# How do you hold on to an arginine-rich helix?

Picture a patch of protein surface where a helix presents arginines, a histidine and a lysine close by, with small greasy and polar residues tucked between them. What should a partner bring to such a place? Acidic side chains can answer the positive charge, but charge alone leaves the greasy spots uncovered, and a bulky side chain may not fit where the two surfaces run close. The problem, then, is to match charge, grease and size at the same time, position by position.

The target is a GNAT family N-acetyltransferase from Alphaproteobacteria, possibly one domain of a longer protein. Enzymes of this family transfer an acetyl group from acetyl-coenzyme A to an acceptor molecule.

Target sequence: MALAIRIVRETPDQPDVRAELKVFDDWYHATYPAESIHTLALTELMAPNVTFFAARDRDGQLLGFGALVECGDYAEIKRMYVSQAARGMKVSRRILERLEAHAISRGFKVIRLETGPLQPEALGLYRTHGYQSIPHYGDYDPNDPNSLCFEKRLGDQ

The binder is a minibinder of 72 residues, built from helices.

Starting design: NEYDIEELREYRALIKGLAESESPRLRAFIALLDEDEPEEARAVLEEIKREEPELYEKIMSAVAEASDDDDV

Predicted starting complex, target first:
Amino acid sequence: MALAIRIVRETPDQPDVRAELKVFDDWYHATYPAESIHTLALTELMAPNVTFFAARDRDGQLLGFGALVECGDYAEIKRMYVSQAARGMKVSRRILERLEAHAISRGFKVIRLETGPLQPEALGLYRTHGYQSIPHYGDYDPNDPNSLCFEKRLGDQ
Amino acid sequence: NEYDIEELREYRALIKGLAESESPRLRAFIALLDEDEPEEARAVLEEIKREEPELYEKIMSAVAEASDDDDV
């Protein structure tokens, strides 16, 4: 294999991850009003019900990340991110599949996420991977036009 | 005793070929074998056994058949 991208369970408390979390946060705060932003802080990403995955190339360079939050009856995707340098490498698809595999391994039958309308690449990713629009859940505001909620059922019979 | 996850990895291509349906659990299993995550792969296989028992038996039967003829 010429290059292998690996999606590995890691602590988010690392210098390169913290730097990209800042890039993520800066973009969100420039793009959406504060009341529409629902990102997990570093300490929240380290909670026992949260599993953080990093995508890295062969040299250990961080390409992206995502987290799965266990919310009782469903799992939730949070902090889905791919760096500019990793665009076109299908890293987001790989991270999404890894998060889904983890949710399945934990016995979840439902995955949910919330994202904004100004992220067409993310919306395209979710819609092409079987995620469907749902009513707002949890604490997401049904009157917030910047809040779009999605769900995928994992092998419902 | 029932299966060895490393043995199932050797038959990964055979197992992937059984997925005529779009089973999310089977795709997850193959992905975890590809990522060299044997413990999570085992957990997903147990979910397949529980939730999709016909698929589980198809996987196990195909691997057992192939392993008996692996001198070919």

Keep one caution in mind: the structures and the binding outcomes here are all computed, and none has been measured.

How does the starting design meet the target? In the model, its helix 2 lays A28 and L32 against the target's A101, with L32 also touching R98, while E35 pairs with R94. In the loop that follows, E37 pairs with R98. On helix 3, E40 reaches R9, R98, H102 and S105, A43 and V44 cover S105, V44 also covers I104, and E51 pairs with K109. Each candidate below changes the best design so far, which we call the parent.

## 1. E37L

Does E37L weaken or strengthen binding to the target? It weakens it, by prediction, and the parent stays as it is. E37 sits in the loop between helices 2 and 3, where its negative charge forms a salt bridge with the target's R98. The model gives no trustworthy placement for L37, so we cannot read its new contacts. A likely reason for the loss is that leucine carries no charge with which to answer an arginine.

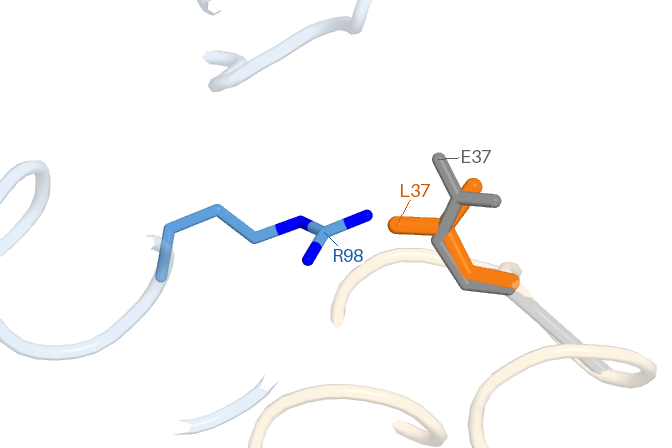
E37L, with the variant laid onto the earlier design's pose: old side chain gray, new one orange, and the target's R98 blue. Here and below, any dashes link polar atoms that lie close in one sampled model; the text goes by what most predictions agree on, which may be fewer bonds.

## 2. A13L/D34E/E51K

Is binding to the target diminished in the A13L/D34E/E51K variant? Yes, diminished, according to the prediction, so the parent is kept. Before the swaps, A13 on helix 1 and D34 on helix 2 have no lasting contact with the target, while E51 on helix 3 pairs with K109. The variant's pose is too uncertain to show what replaces that. Reversing the charge opposite a lysine may well hurt, but three swaps arrive together and this candidate cannot divide the blame.

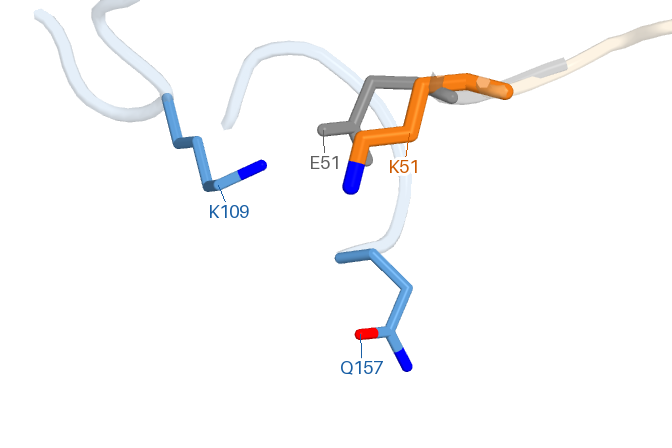
The E51K swap, shown with the target's K109 and Q157.

## 3. E35Q/V44Y/E51A

Suppose E35Q/V44Y/E51A were present. Would this binder become a poorer binder of the target? Yes, a poorer one, the model expects, and the parent is unchanged. All three positions are in use beforehand: E35 on helix 2 pairs with R94, V44 on helix 3 covers I104 and S105, and E51, further along helix 3, pairs with K109. The swaps remove two negative charges and put a large aromatic ring in place of a small valine. Any of these could plausibly cost binding. With no reliable pose for the variant, we cannot say which does.

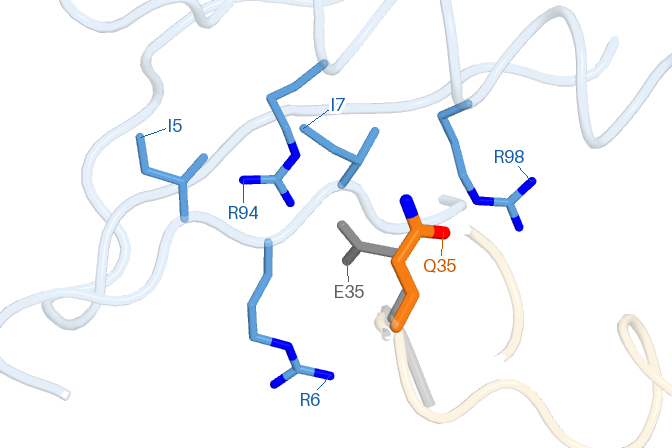
The E35Q swap, laid onto the earlier design's pose, with the target's I5, R6, I7, R94 and R98.

## 4. P24E

Tell me whether P24E leaves the binder binding the target better or worse than the parent. Neither; predicted binding looks about equal, and the parent is retained. P24 sits at the start of helix 2 and only grazes the target's I104. The new glutamate has no dependable position in the model. The plainest inference is that a residue doing so little at the interface leaves little to lose.

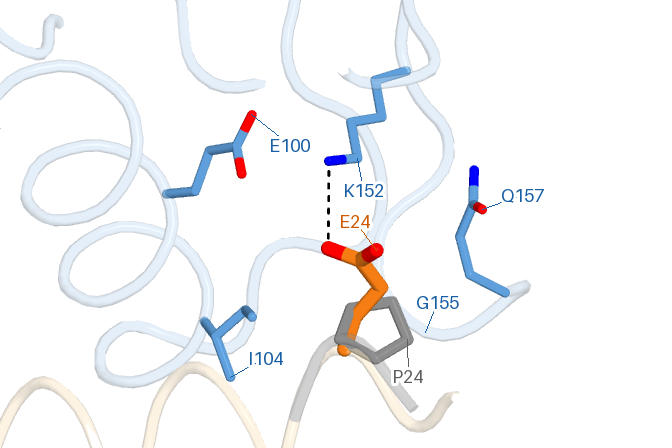
The P24E swap, with the target's E100, I104, K152, G155 and Q157.

## 5. E51K

How would you describe the impact of E51K on binding? Negative, most likely, on the model's evidence, and the parent stands. We have met this swap in company; here it is alone. E51 on helix 3 forms a salt bridge with the target's K109, and the swap sets a lysine where that partner was. K51 is not confidently placed, but two positive charges have no reason to attract, which probably explains the loss.

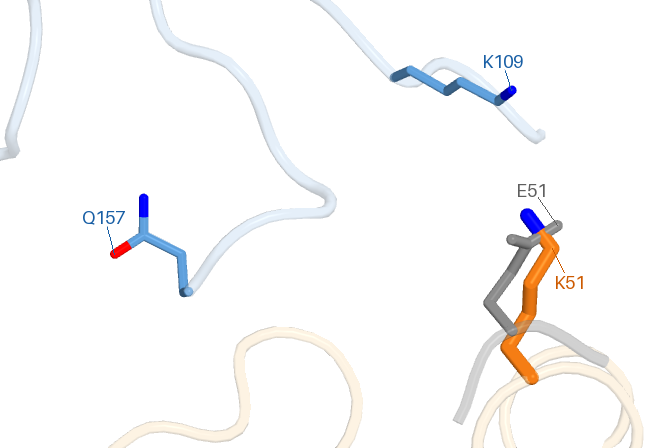
The E51K swap, with the target's K109 and Q157.

## 6. L18F/R25T/E37Q

Does L18F/R25T/E37Q weaken or strengthen binding to the target? The prediction is that it weakens it, and the parent carries on. L18, on helix 1, has no lasting contact with the target. R25, on helix 2, brushes I104 and G155. E37 is the busy one, with its salt bridge to R98. Glutamine keeps much of glutamate's size and polarity but not its charge, so E37Q is a natural suspect. It remains only a suspect, since the three swaps are not separated and the new contacts are unclear.

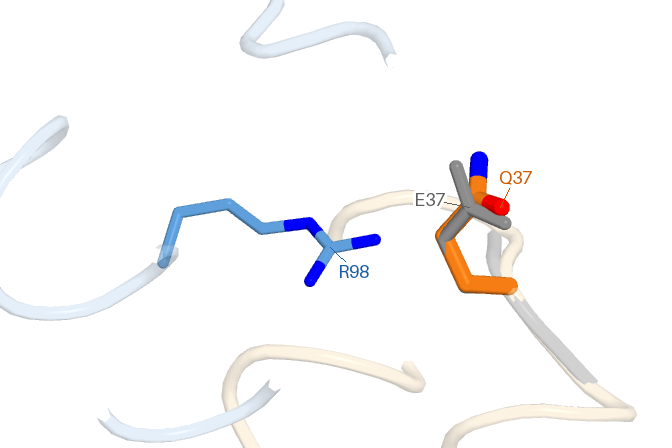
The E37Q swap, laid onto the earlier design's pose, with the target's R98.

## 7. E37R

Is binding to the target diminished in the E37R variant? Yes, it is predicted to be diminished, and the parent is not replaced. The same loop position now carries the opposite charge. Where E37 pairs with the target's R98, R37 would bring a second arginine to the first. Its pose is not settled in the model, but repulsion between like charges is a reasonable explanation.

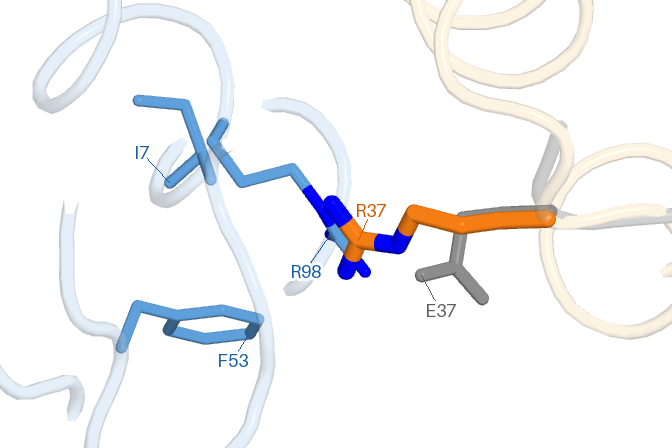
The E37R swap, laid onto the earlier design's pose, with the target's I7, F53 and R98.

## 8. L32Q

Suppose L32Q were present. Would this binder become a poorer binder of the target? Yes, a poorer one, by computation, so the parent keeps its leucine. L32 is on helix 2, resting against A101 and the side of R98. Glutamine is of similar length but polar. No trustworthy contacts can be read for it, though a polar group is probably a poor replacement for grease against an alanine.

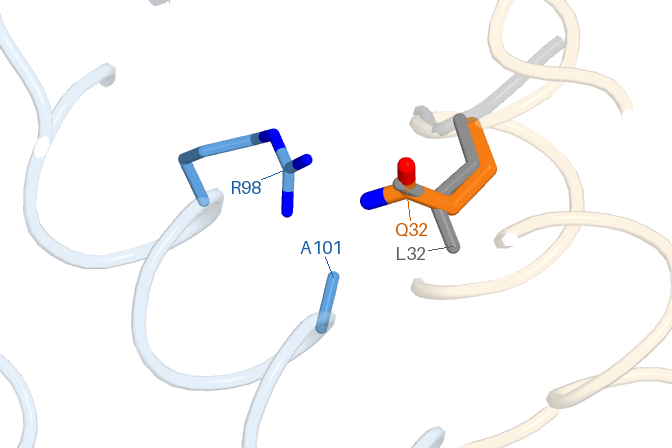
The L32Q swap, laid onto the earlier design's pose, with the target's R98 and A101.

## 9. V44I

Tell me whether V44I leaves the binder binding the target better or worse than the parent. Worse, the model predicts, and the parent holds. V44, on helix 3, nestles against I104 and S105. Isoleucine is just as greasy and only one carbon larger, so why should it lose? Perhaps there is no room for the extra bulk, but the variant's pose is too uncertain to confirm that.

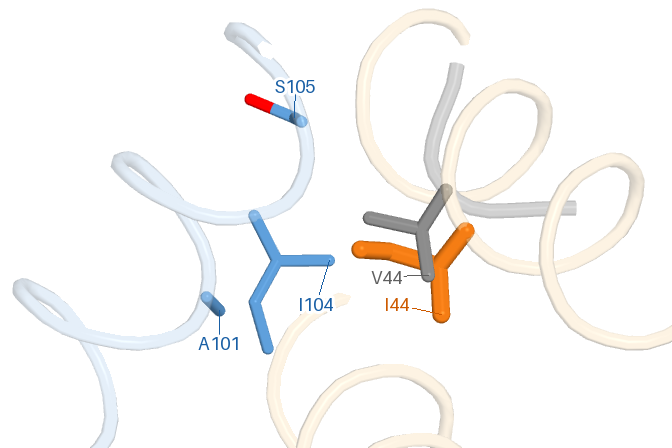
The V44I swap, with the target's A101, I104 and S105.

## 10. E47Q

How would you describe the impact of E47Q on binding? Positive, most likely, in the prediction, and this variant becomes the new parent. E47 is on helix 3, one turn beyond V44, and makes only slight contact with I104 and G107. Q47 does more: its side chain hydrogen-bonds to the backbone of I104 and S105. The model also shows losses, as A43 no longer covers S105 and E51 no longer pairs with K109. The new hydrogen bonds seem to outweigh them.

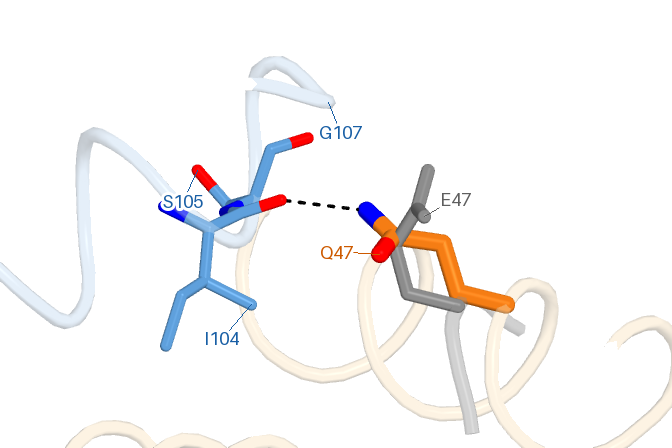
The E47Q swap, with the target's I104, S105 and G107.

## 11. R12M/A28L/Q47K

Does R12M/A28L/Q47K weaken or strengthen binding to the target? It weakens it, and by a large margin in the prediction; the parent remains. R12 on helix 1 has no lasting contact with the target. A28 on helix 2 fits against A101 and I104, and Q47 holds the backbone of I104 and S105. Leucine is much larger than alanine, and lysine replaces a neutral side chain with a positive one. Either change might do harm, but the variant has no dependable pose and the swaps are not tested apart.

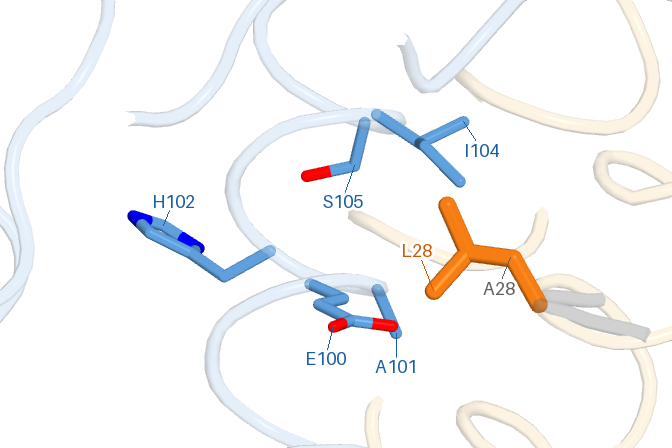
The A28L swap, laid onto the earlier design's pose, with the target's E100, A101, H102, I104 and S105.

## 12. E35K/E40D/Q47K

Is binding to the target diminished in the E35K/E40D/Q47K variant? Yes, and the predicted drop is large, so the parent stays. E35 on helix 2 now does a great deal: it forms salt bridges with R6 and R94, its side chain hydrogen-bonds to the backbone of I7, and its own backbone hydrogen-bonds to R6. E40 on helix 3 pairs with R9 and R98 and also meets H102 and S105. Q47 holds the backbone of I104 and S105. Putting a lysine among arginines at position 35 looks unfavorable on charge alone, yet all three positions change at once and the new contacts cannot be read.

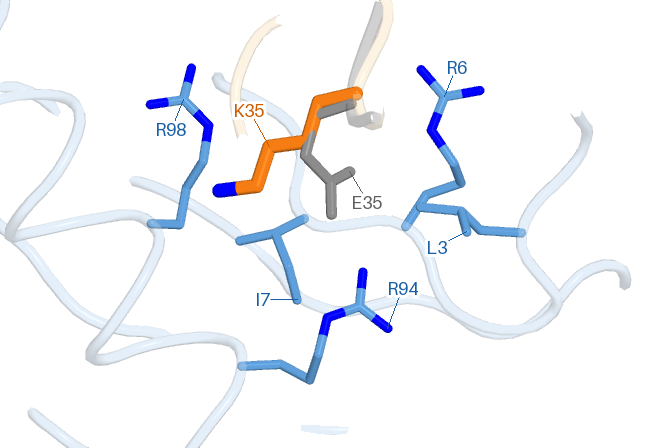
The E35K swap, laid onto the earlier design's pose, with the target's L3, R6, I7, R94 and R98.

## 13. R25A/D36Q/V44I

Suppose R25A/D36Q/V44I were present. Would this binder become a poorer binder of the target? Yes, a much poorer one, the model says, and the parent is kept. This one is puzzling. R25 on helix 2 lies near the target's K109, like charge beside like, so losing it might have seemed harmless. D36, in the loop, just reaches R6. V44 covers I104 and S105, and V44I has already been predicted to lose by itself. That swap may contribute here too, but the contacts do not explain why the drop is so large.

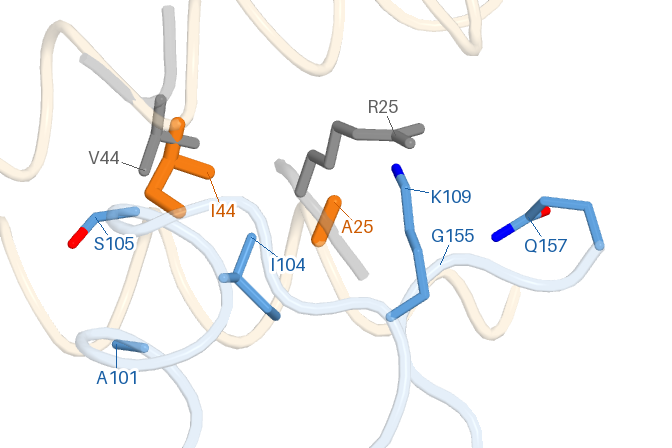
The V44I and R25A swaps, with the target's A101, I104, S105, K109, G155 and Q157.

## 14. D34L/E35L/E40Q

Tell me whether D34L/E35L/E40Q leaves the binder binding the target better or worse than the parent. Worse, and far worse by prediction; the parent goes on. D34 on helix 2 has only a faint contact with L3. E35 and E40 are the heavily used acids, facing R6 and R94 in one case and R9 and R98 in the other. The variant strips away all three negative charges, which probably suits this basic surface badly. How the loss divides among them is unknown.

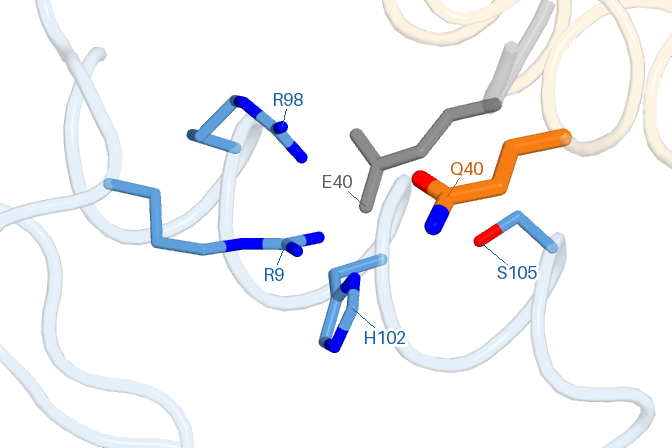
The E40Q swap, with the target's R9, R98, H102 and S105.

## 15. A31V

How would you describe the impact of A31V on binding? Positive, most likely, and strongly so in the prediction; this variant is the new parent. A31 is on helix 2, beside L32, and has no lasting contact with the target. V31 rests against E97, R98 and A101. E40 loses its salt bridge with R9 in the new model but keeps the one with R98. The likely gain is simple: a slightly larger greasy side chain covers surface that alanine leaves bare.

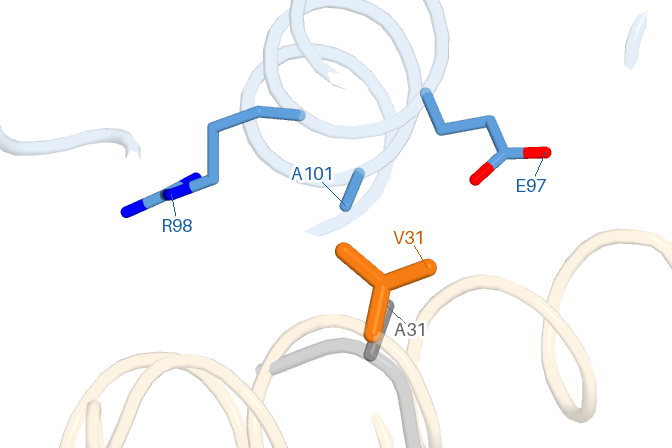
The A31V swap, with the target's E97, R98 and A101.

## 16. E51K

Does E51K weaken or strengthen binding to the target? Neither; it is predicted to hold steady, and the parent is not replaced. But didn't this swap lose before? It did, when E51 paired with K109. In the present parent, E51 has no lasting contact, so there is no salt bridge to break. K51 does end up near K109, like charge near like, and P24 loses its contact with L154, yet the predicted cost is negligible. The same swap can matter or not, depending on what the old residue was doing.

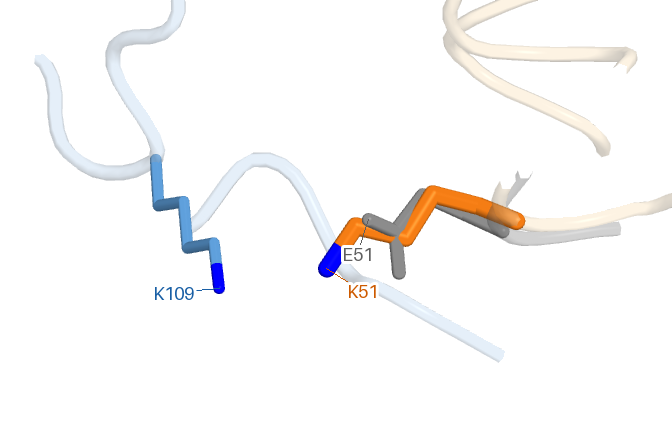
The E51K swap, with the target's K109.

## 17. S21H/L32Y/E40I

Is binding to the target diminished in the S21H/L32Y/E40I variant? Yes, greatly diminished in the prediction, and the parent stays. S21, in the loop before helix 2, has no lasting contact with the target. L32 covers A101. E40 pairs with R98, hydrogen-bonds to H102 and S105, and rests against S105. Isoleucine can offer neither the charge nor the hydrogen bonds, and tyrosine is a bulkier, ring-shaped stand-in for leucine. Both look costly, but the model gives no firm pose and the swaps come as a set.

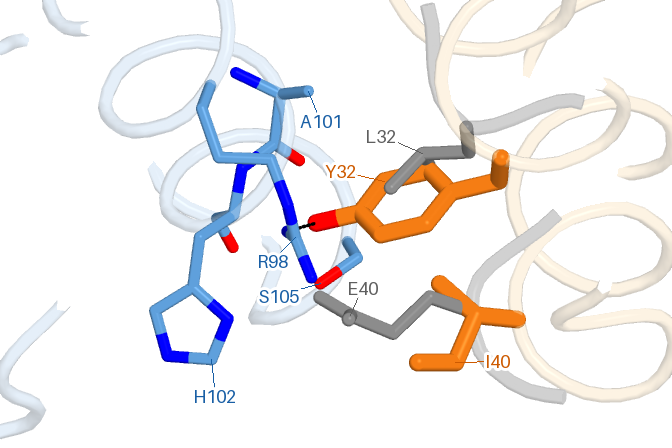
The L32Y and E40I swaps, with the target's R98, A101, H102 and S105.

## 18. N1S/D34E/A43I

Suppose N1S/D34E/A43I were present. Would this binder become a poorer binder of the target? No, a better one, by prediction, and it becomes the new parent. N1, at the start of the chain, has no lasting contact before or after. D34 on helix 2 has a faint touch on L3, which E34 does not keep. A43 on helix 3 barely meets S105, whereas I43 lies firmly against it. The added greasy surface at 43 is the only visible gain, so it may be the source, though the three swaps are never separated.

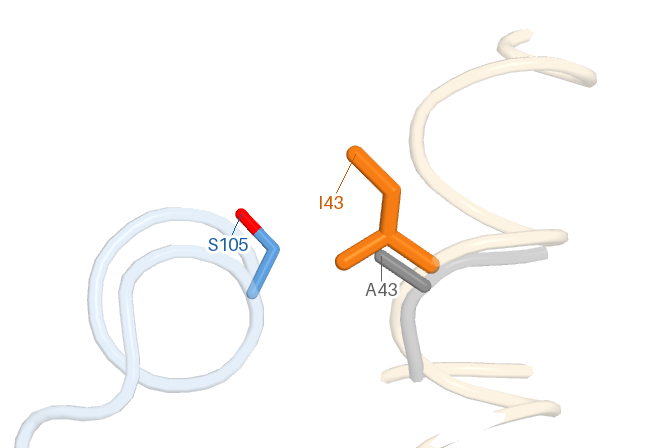
The A43I swap, with the target's S105.

## 19. S67M

Tell me whether S67M leaves the binder binding the target better or worse than the parent. Neither; predicted binding looks about equal, and the parent keeps its serine. S67 is on helix 4, away from the target, and M67 makes no lasting contact either. The model does show P24 gaining a contact with G155, but with no clear benefit. A swap this far from the interface probably has little to act on.

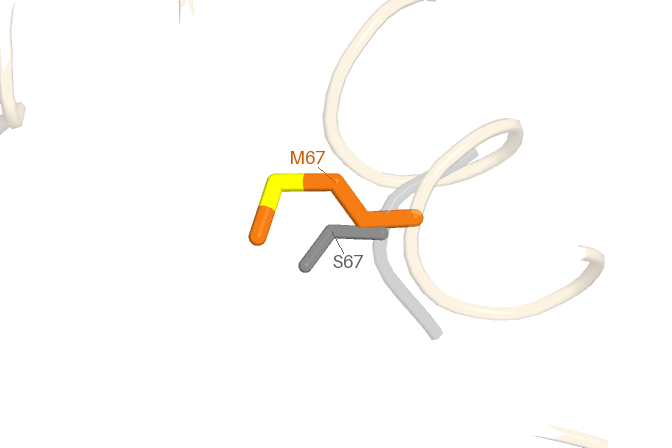
The S67M swap, with no target residue close enough to be drawn.

## The best design

The best design is the parent that came from N1S/D34E/A43I. It differs from the start by those three swaps together with E47Q and A31V, and it is predicted to bind far better than the starting design.

Final design: SEYDIEELREYRALIKGLAESESPRLRAFIVLLEEDEPEEARIVLEQIKREEPELYEKIMSAVAEASDDDDV

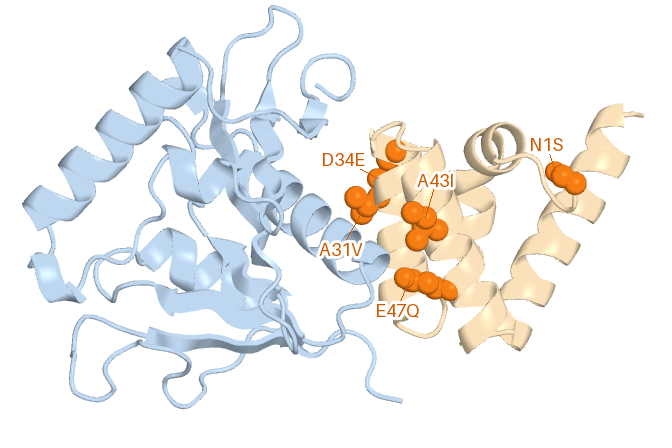
The whole final complex, with the target pale blue, the binder pale orange, and the side chains that differ from the start as orange spheres.

## What this target wants from a binder

So what does this surface ask for? First, acids opposite its arginines. The predictions favor glutamate at 37, facing R98: leucine and arginine each lose there alone, and glutamine appears in a losing set. They also favor keeping E35, near R6, I7 and R94, and E40, near R98, H102 and S105. Every set that changes either one loses, though neither is ever tested alone.

Second, modest greasy side chains along the middle. Valine at 31 is the clearest single gain, covering E97 and A101. Leucine at 32 is favored over glutamine, and tyrosine there appears only in a losing set. Valine at 44 is favored over isoleucine, so more grease is not always better. Isoleucine at 43 arrives in a winning set and may deserve the credit. Alanine at 28 fits against A101 and I104, and the one set that enlarges it loses heavily.

Third, a neutral side chain at 47 that can hydrogen-bond. Glutamine, reaching the backbone of I104 and S105, is favored over glutamate; lysine appears there only in sets that lose heavily.

What should be avoided? Above all, positive charge facing the arginines, and lost charge where an acid is already paired. Position 51 adds a refinement: lysine is predicted to hurt while glutamate is pairing with K109, and to matter little once that pairing is gone. Before changing a residue, then, ask what it is doing in the current model, not what it did in an earlier one.